# Fitting a minibinder to the helices of an Hpt domain

A protein surface that mixes oily and charged side chains poses an awkward problem: a partner has to cover the hydrocarbon without stranding polar groups away from water. Our target, an Hpt domain-containing protein from Oscillospiraceae, has such a site, with phenylalanines and leucines lying among arginines, amides and an aspartate.

The target sequence is: MKLEQAADSLKMDLKTTLSRFGGQEQLLMRFLTRLPGDPTFRQLEDAMAAKDWKMVEMSAHTLKGVAANLGLEELRFACDAVVVAVRQGRTEQLPQLMPAVREAFESACRIIGQLEG

The 66-residue starting minibinder is: SDEFKEFLEEVIRFLENQGGDPETIERLKRAAKARDRSEVLEVLEELKEESDPPTASILALIKRFL

The predicted pose of the binder on its target:
């Protein structure tokens, strides 16, 4: 799968995303391929299991920033909802929000896994 | 295959195209050749502090995935 096809599957605005990387497709490709190995989603899940709300916020905020730079809008939005809920003290909502984060992350990883290097 | 050096080659190209300071970019090239991860991270932080917000955001991402 080439980058343009993957961007369509990821629902990524490829033009805007590439512009952040100076138009360098290879640089964007290197970041996308590193995302599945990034520990932040696992850290977020561990923090949720431990009910460590500060770490939930930190991990979700980190993953939101990574997603924003890579044009992963579904993941960004899901992570933002988690960050907002923690900041508002609405931690009872977090179990309902986490499935969207997991689904967006796992879907992105599956599509990224089909990229040609 | 040297993924560290290859990744940094793409990063250096990006910084050159964005008009980054040539002396600082040369420090980055030397650190990458020497595989000096600590110096690479230090130089990237200096570049991030000197960069406009869009470029600084990408440099933060680079540091994260390095």
């Amino acid at each position: 799968m080439k980058l343009e096809q993957a961007a369509d599957s990821l629902k990524m605005d490829l033009k805007t995303t590439l512009s952040r990387f100076g138009g360098q497709e290879q640089l964007l490709m290197r970041f996308l391929t590193r995302l599945p190995g990034d520990p932040t989603f696992r850290q977020l899940e561990d923090a949720m299991a431990a009910k460590d709300w500060k770490m939930v916020e930190m991990s979700a905020h980190t993953l939101k920033g990574v997603a924003a730079n890579l044009g992963l809008e579904e993941l960004r939005f899901a992570c933002d909802a988690v960050v907002v809920a923690v900041r508002q003290g609405r931690t009872e909502q977090l179990p309902q929000l986490m499935p969207a984060v997991r689904e967006a992350f796992e879907s992105a990883c599956r599509i990224i896994g089909q990229l040609e290097g | 295959s040297d993924e560290f050096k290859e990744f940094l080659e793409e990063v250096i190209r990006f910084l050159e195209n964005q008009g980054g300071d040539p002396e600082t970019i040369e420090r980055l090239k030397r650190a990458a050749k020497a595989r000096d991860r600590s110096e690479v991270l230090e130089v990237l932080e200096e570049l991030k502090e000197e960069s406009d917000p869009p470029t600084a955001s990408i440099l933060a991402l680079i540091k994260r995935f390095l």

The binder meets the target through helix 1 and helix 4. All structures and binding effects here come from computation, not experiment. Each mutant is compared with the baseline, the best design up to that point.

## 1. Positions 6 and 64

Leucine in place of Glu6, with tyrosine in place of Arg64, is predicted to be harmless. Leu6 gives up a salt bridge to the target's Arg30 and only grazes it. Tyr64 trades the salt bridge to target Asp38 for a hydrogen bond, still bonds to Thr40, and leans on Thr62 and Val66. Either the ion pairs matter little or the new contacts compensate. With no gain, the baseline stays.

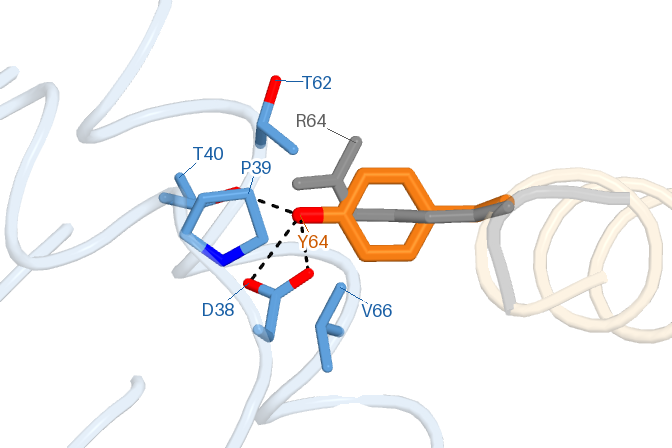
Tyrosine in place of Arg64 near target Asp38, Thr40, Thr62 and Val66, with the old side chain gray, the new one orange and target residues blue. Throughout, dashed lines are the polar contacts of just the one model drawn; the discussion ignores those that don't recur across predictions.

## 2. Positions 7 and 13

Tyrosine in place of Phe7 and proline in place of Arg13 give no predicted change and are not kept. Tyr7 loses the target's Leu27 but still lies against Arg30, Phe31 and Arg34, so the ring seems able to carry a hydroxyl. Pro13 has almost none of arginine's contact with target Gln24.

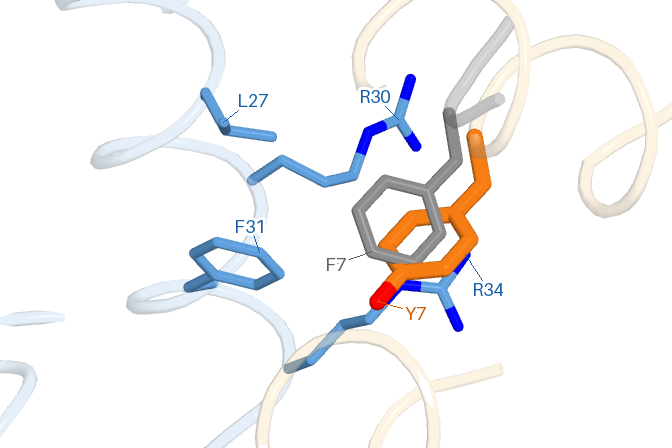
Tyrosine in place of Phe7, with target Leu27, Arg30, Phe31 and Arg34.

## 3. Position 57

Asparagine in place of Ser57 is predicted to be harmless. Serine's hydrogen bond to the target's Asn69 disappears, as does the binder's Leu61 contact with that residue. Neither seems essential here, but nothing is gained, and serine stays.

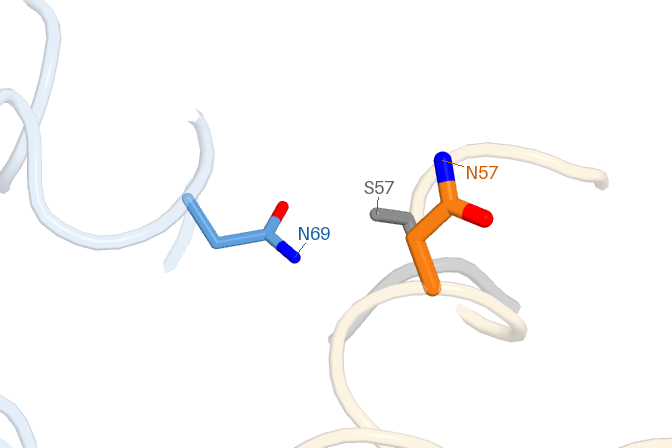
Asparagine in place of Ser57, beside target Asn69.

## 4. Positions 7 and 65

Alanine in place of Phe7, together with arginine in place of Phe65, brings a large predicted loss. Both rings rested against the target's Phe31 and Arg34, and without them no reliable bound arrangement emerges. Lost hydrophobic cover or a new positive charge near Arg34 could be responsible. The pair is dropped.

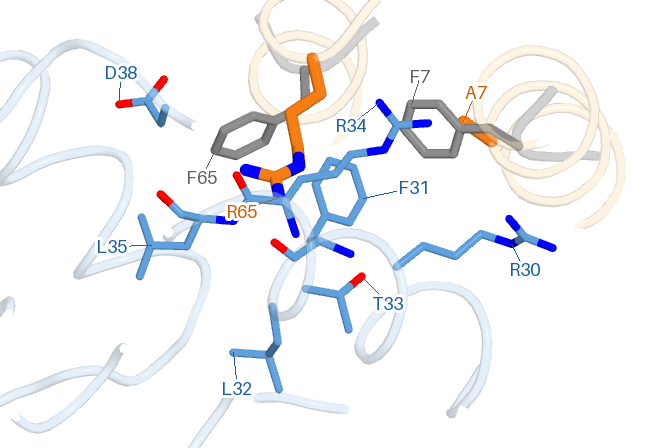
Arginine in place of Phe65 and alanine in place of Phe7, laid onto the earlier design's pose near target Arg30, Phe31, Arg34 and Asp38.

## 5. Position 65

Alanine in place of Phe65 is predicted to be helpful. The ring touched the target's Phe31, Arg34, Leu35, Asp38 and Val66, whereas the methyl group reaches only Phe31 and Arg34. Elsewhere, the binder's Ser57 adds a backbone hydrogen bond to Asn69, while Glu6 loses its salt bridge and Phe7 loses Leu27 and Arg34.

The contacts alone do not explain the gain, though a smaller side chain may let helix 4 settle more comfortably. This mutant becomes the baseline.

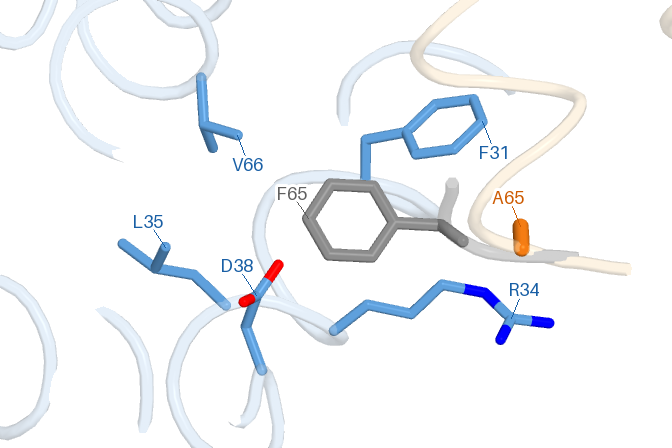
Alanine in place of Phe65, with target Phe31, Arg34, Leu35, Asp38 and Val66.

## 6. Positions 14 and 57

A large predicted loss follows from serine in place of Phe14 and threonine in place of Ser57. Phe14 covered the target's Phe21, Gly22 and Leu27, which a small polar residue could hardly do. Threonine keeps a hydroxyl but adds a branch near target Asn69. The complex becomes too uncertain to apportion blame, and neither is kept.

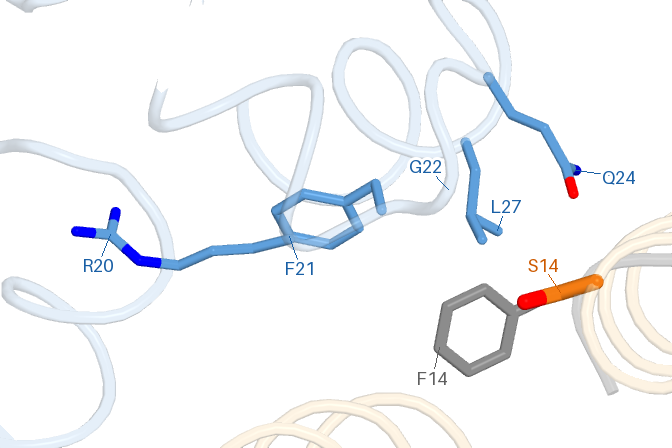
Serine in place of Phe14, laid onto the earlier design's pose by target Phe21, Gly22, Gln24 and Leu27.

## 7. Position 14

Valine in place of Phe14 is predicted to be very harmful, leaving no dependable model of the complex. Hydrophobicity alone is evidently not enough. Valine is probably too short to span the target's Phe21 and Leu27, and it is a poorer helix former. Phenylalanine stays.

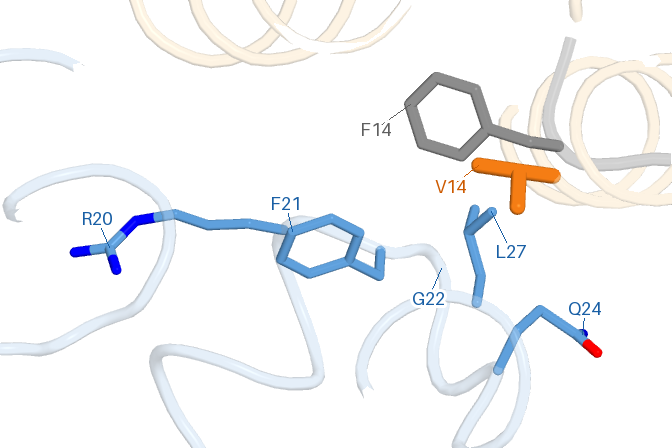
Valine in place of Phe14, with target Phe21, Gly22, Gln24 and Leu27.

## 8. Position 58

Leucine in place of Ile58 produces a large predicted loss. Isoleucine nestles against the target's Arg20, Phe21 and Asn69, while its isomer yields no trustworthy placement of the binder. Moving the branch one carbon outward may spoil a close fit, so isoleucine remains.

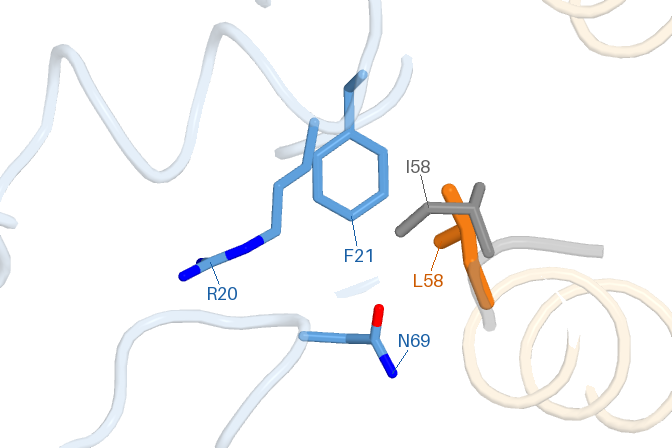
Leucine in place of Ile58, near target Arg20, Phe21 and Asn69.

## 9. Position 7

Alanine in place of Phe7 is predicted to be very harmful and is discarded. The ring lay across the target's Arg30 and Phe31, and without it the binding geometry is unresolved. Since tyrosine was tolerated, this spot probably needs a broad side chain. The same substitution may account for the loss in mutant 4.

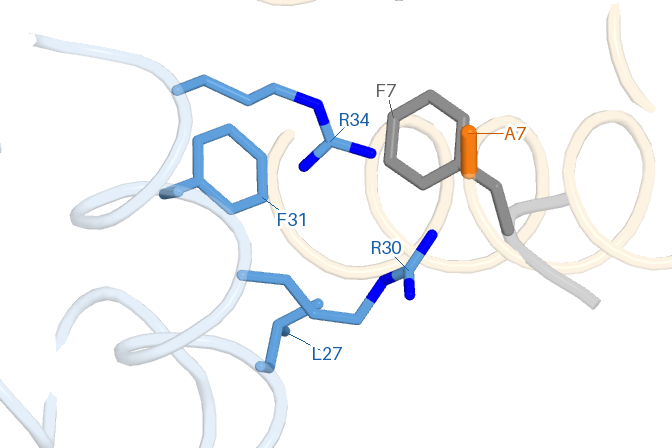
Alanine in place of Phe7, facing target Leu27, Arg30, Phe31 and Arg34.

## 10. Position 62

With tyrosine in place of Ile62, the predicted loss is large. Isoleucine touched the target's Phe31, and the mutant has no credible docked structure. A long, rigid phenol may not fit in the space. The baseline is unchanged.

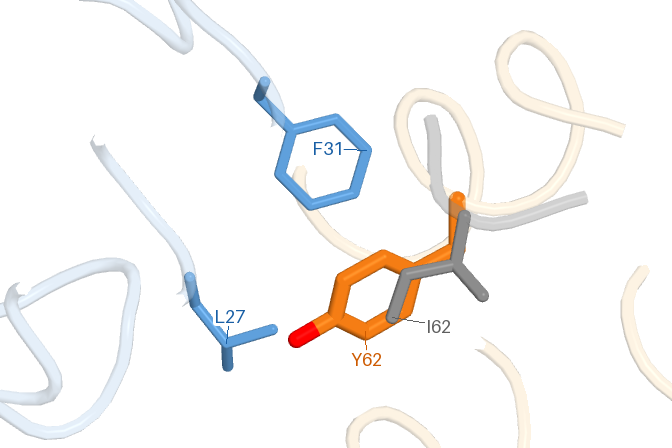
Tyrosine in place of Ile62, beside target Leu27 and Phe31.

## 11. Positions 58 and 65

Phenylalanine in place of Ile58, plus glutamate in place of Ala65, is predicted to be very harmful. The ring may crowd the target's Phe21 and Asn69, and the carboxylate may sit poorly against Phe31, even with Arg34 nearby. No reliable complex is available to separate these explanations, and both substitutions are dropped.

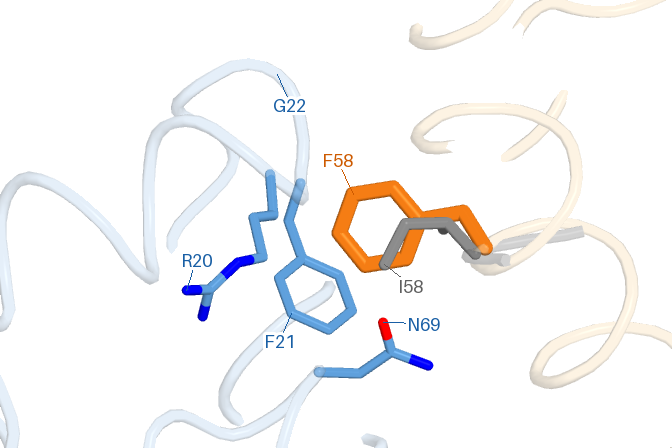
Phenylalanine in place of Ile58, laid onto the earlier design's pose near target Arg20, Phe21 and Asn69.

## 12. Positions 14 and 61

Asparagine in place of Phe14 and methionine in place of Leu61 give a large predicted loss. Both original residues touched the target's Phe21, with Leu61 also meeting Phe31 and Val66. The mutant cannot be placed with confidence and is set aside. Given the valine result, losing the ring at 14 is the likelier cause.

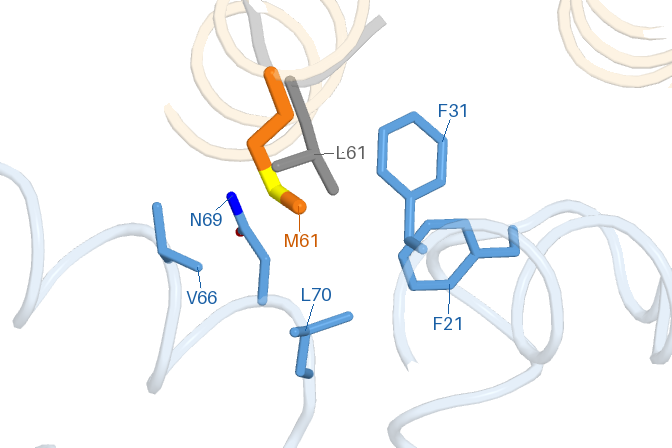
Methionine in place of Leu61, among target Phe21, Phe31, Val66, Asn69 and Leu70.

## 13. Positions 18 and 61

Valine in place of Gln18 and methionine in place of Leu61 yield a predicted gain. Val18, like the glutamine, merely brushes the target's Gly22. Met61 keeps Phe21, Phe31 and Val66 and also reaches Asn69. Meanwhile the binder's Phe7 regains Leu27, and its Asn17 settles against Gly22.

Flexible methionine plausibly follows this surface better, although valine may contribute too. Its presence here also points to Asn14 as the trouble in mutant 12. Both substitutions enter the baseline.

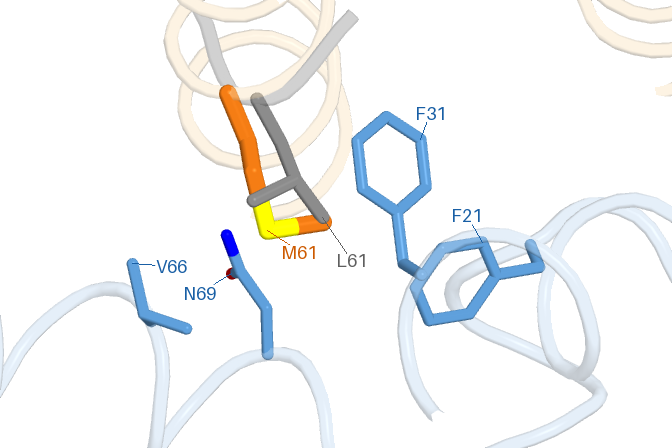
Methionine in place of Leu61, with target Phe21, Phe31, Val66 and Asn69.

## 14. Positions 13 and 17

Lysine in place of Arg13, with alanine in place of Asn17, is predicted to be helpful. In the baseline, Arg13 hydrogen-bonds to the target's Gln26, and Asn17 to the backbone of Gly22. Both bonds go: Lys13 only skims Gln24 and Gln26, while Ala17 still rests on Gly22.

The contacts offer no clear reason for the gain. Exposed hydrogen bonds compete with water and can be worth little, and alanine may steady the helix. Both substitutions are carried forward.

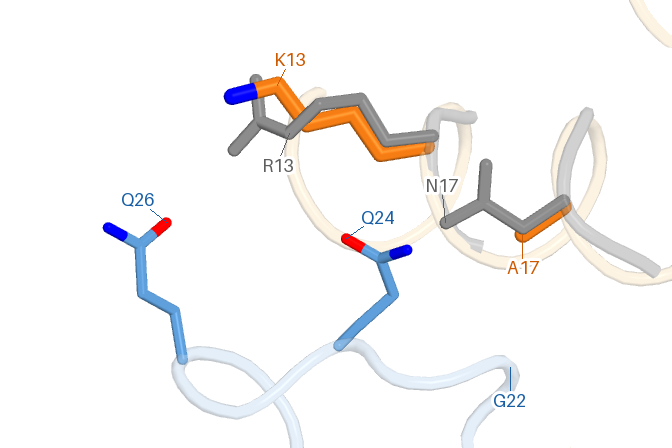
Alanine in place of Asn17 and lysine in place of Arg13, near target Gly22, Gln24 and Gln26.

## 15. Positions 14 and 58

Tryptophan in place of Phe14 and valine in place of Ile58 lead to a predicted loss. Trp14 keeps the target's Phe21 and Leu27 and adds a hydrogen bond to the backbone of Arg20. Val58 keeps Phe21 but exchanges Asn69 for Arg20. A large ring and a branched side chain seem enough to preserve docking, though either may fit less well. The baseline stands.

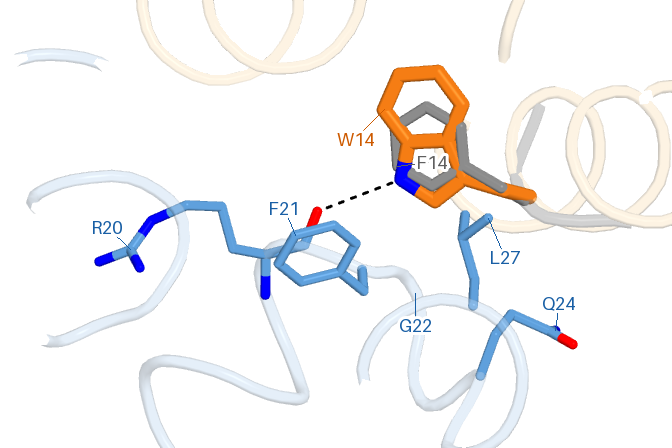
Tryptophan in place of Phe14, with target Arg20, Phe21 and Leu27.

## 16. Positions 17 and 61

Arginine in place of Ala17 and alanine in place of Met61 are predicted to be very harmful together. Arg17 contacts the target's Gln24 instead of Gly22. Ala61 retains only Phe31, giving up Phe21, Val66 and Asn69. A gap in the hydrophobic center is the likely cause, though arginine may share the blame. Neither is kept.

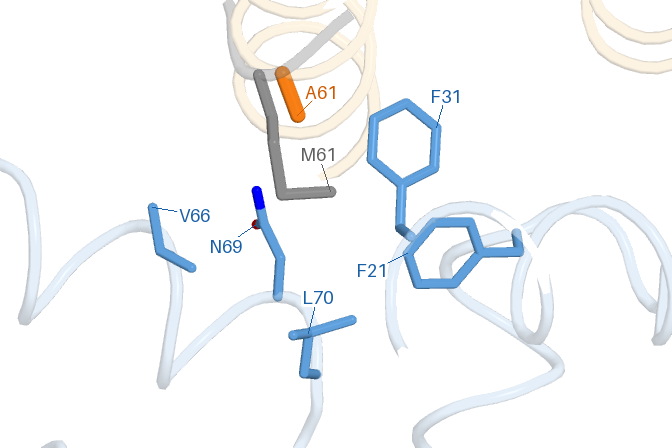
Alanine in place of Met61, facing target Phe21, Phe31, Val66, Asn69 and Leu70.

## What this target asks of a binder

The best design is mutant 14, which carries Lys13, Ala17, Val18, Met61 and Ala65. It shows a large predicted gain over the start, and its interface is modelled with confidence.

Its sequence is: SDEFKEFLEEVIKFLEAVGGDPETIERLKRAAKARDRSEVLEVLEELKEESDPPTASILAMIKRAL

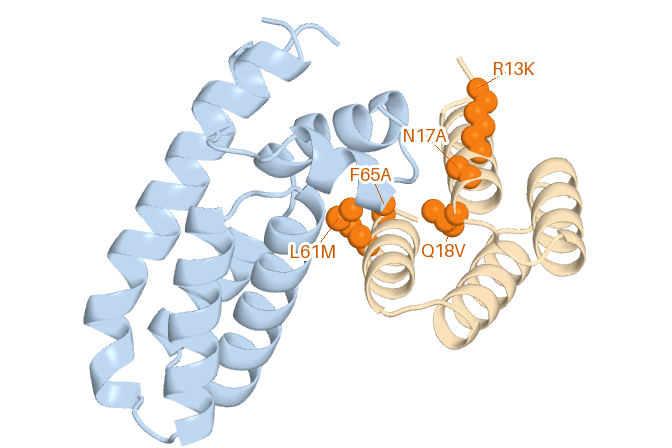
The final complex, with the target pale blue, the binder pale orange and side chains that differ from the start as orange spheres.

The predictions favor a closely fitted hydrophobic cover for the target's Phe21, Leu27 and Phe31. On the binder, that means an aromatic ring at 7, phenylalanine at 14, isoleucine at 58 and 62, and a long nonpolar side chain such as methionine at 61. Alanine is preferred to phenylalanine at 65, and it also suits position 17, against target Gly22.

Polar contacts line the rim. The binder's Glu3 and Glu10 pair with target Arg30, Glu3 also with Arg34, and Arg64 with Asp38, while Ser57 bonds to Asn69. The rim appears more forgiving, since changes at 6, 13, 57 and 64 were tolerated.

The predictions argue against small residues at 7 and 14, reshaping 58 or placing tyrosine at 62. Alanine at 61 and charge at 65 are also suspect, although they appeared only alongside other substitutions.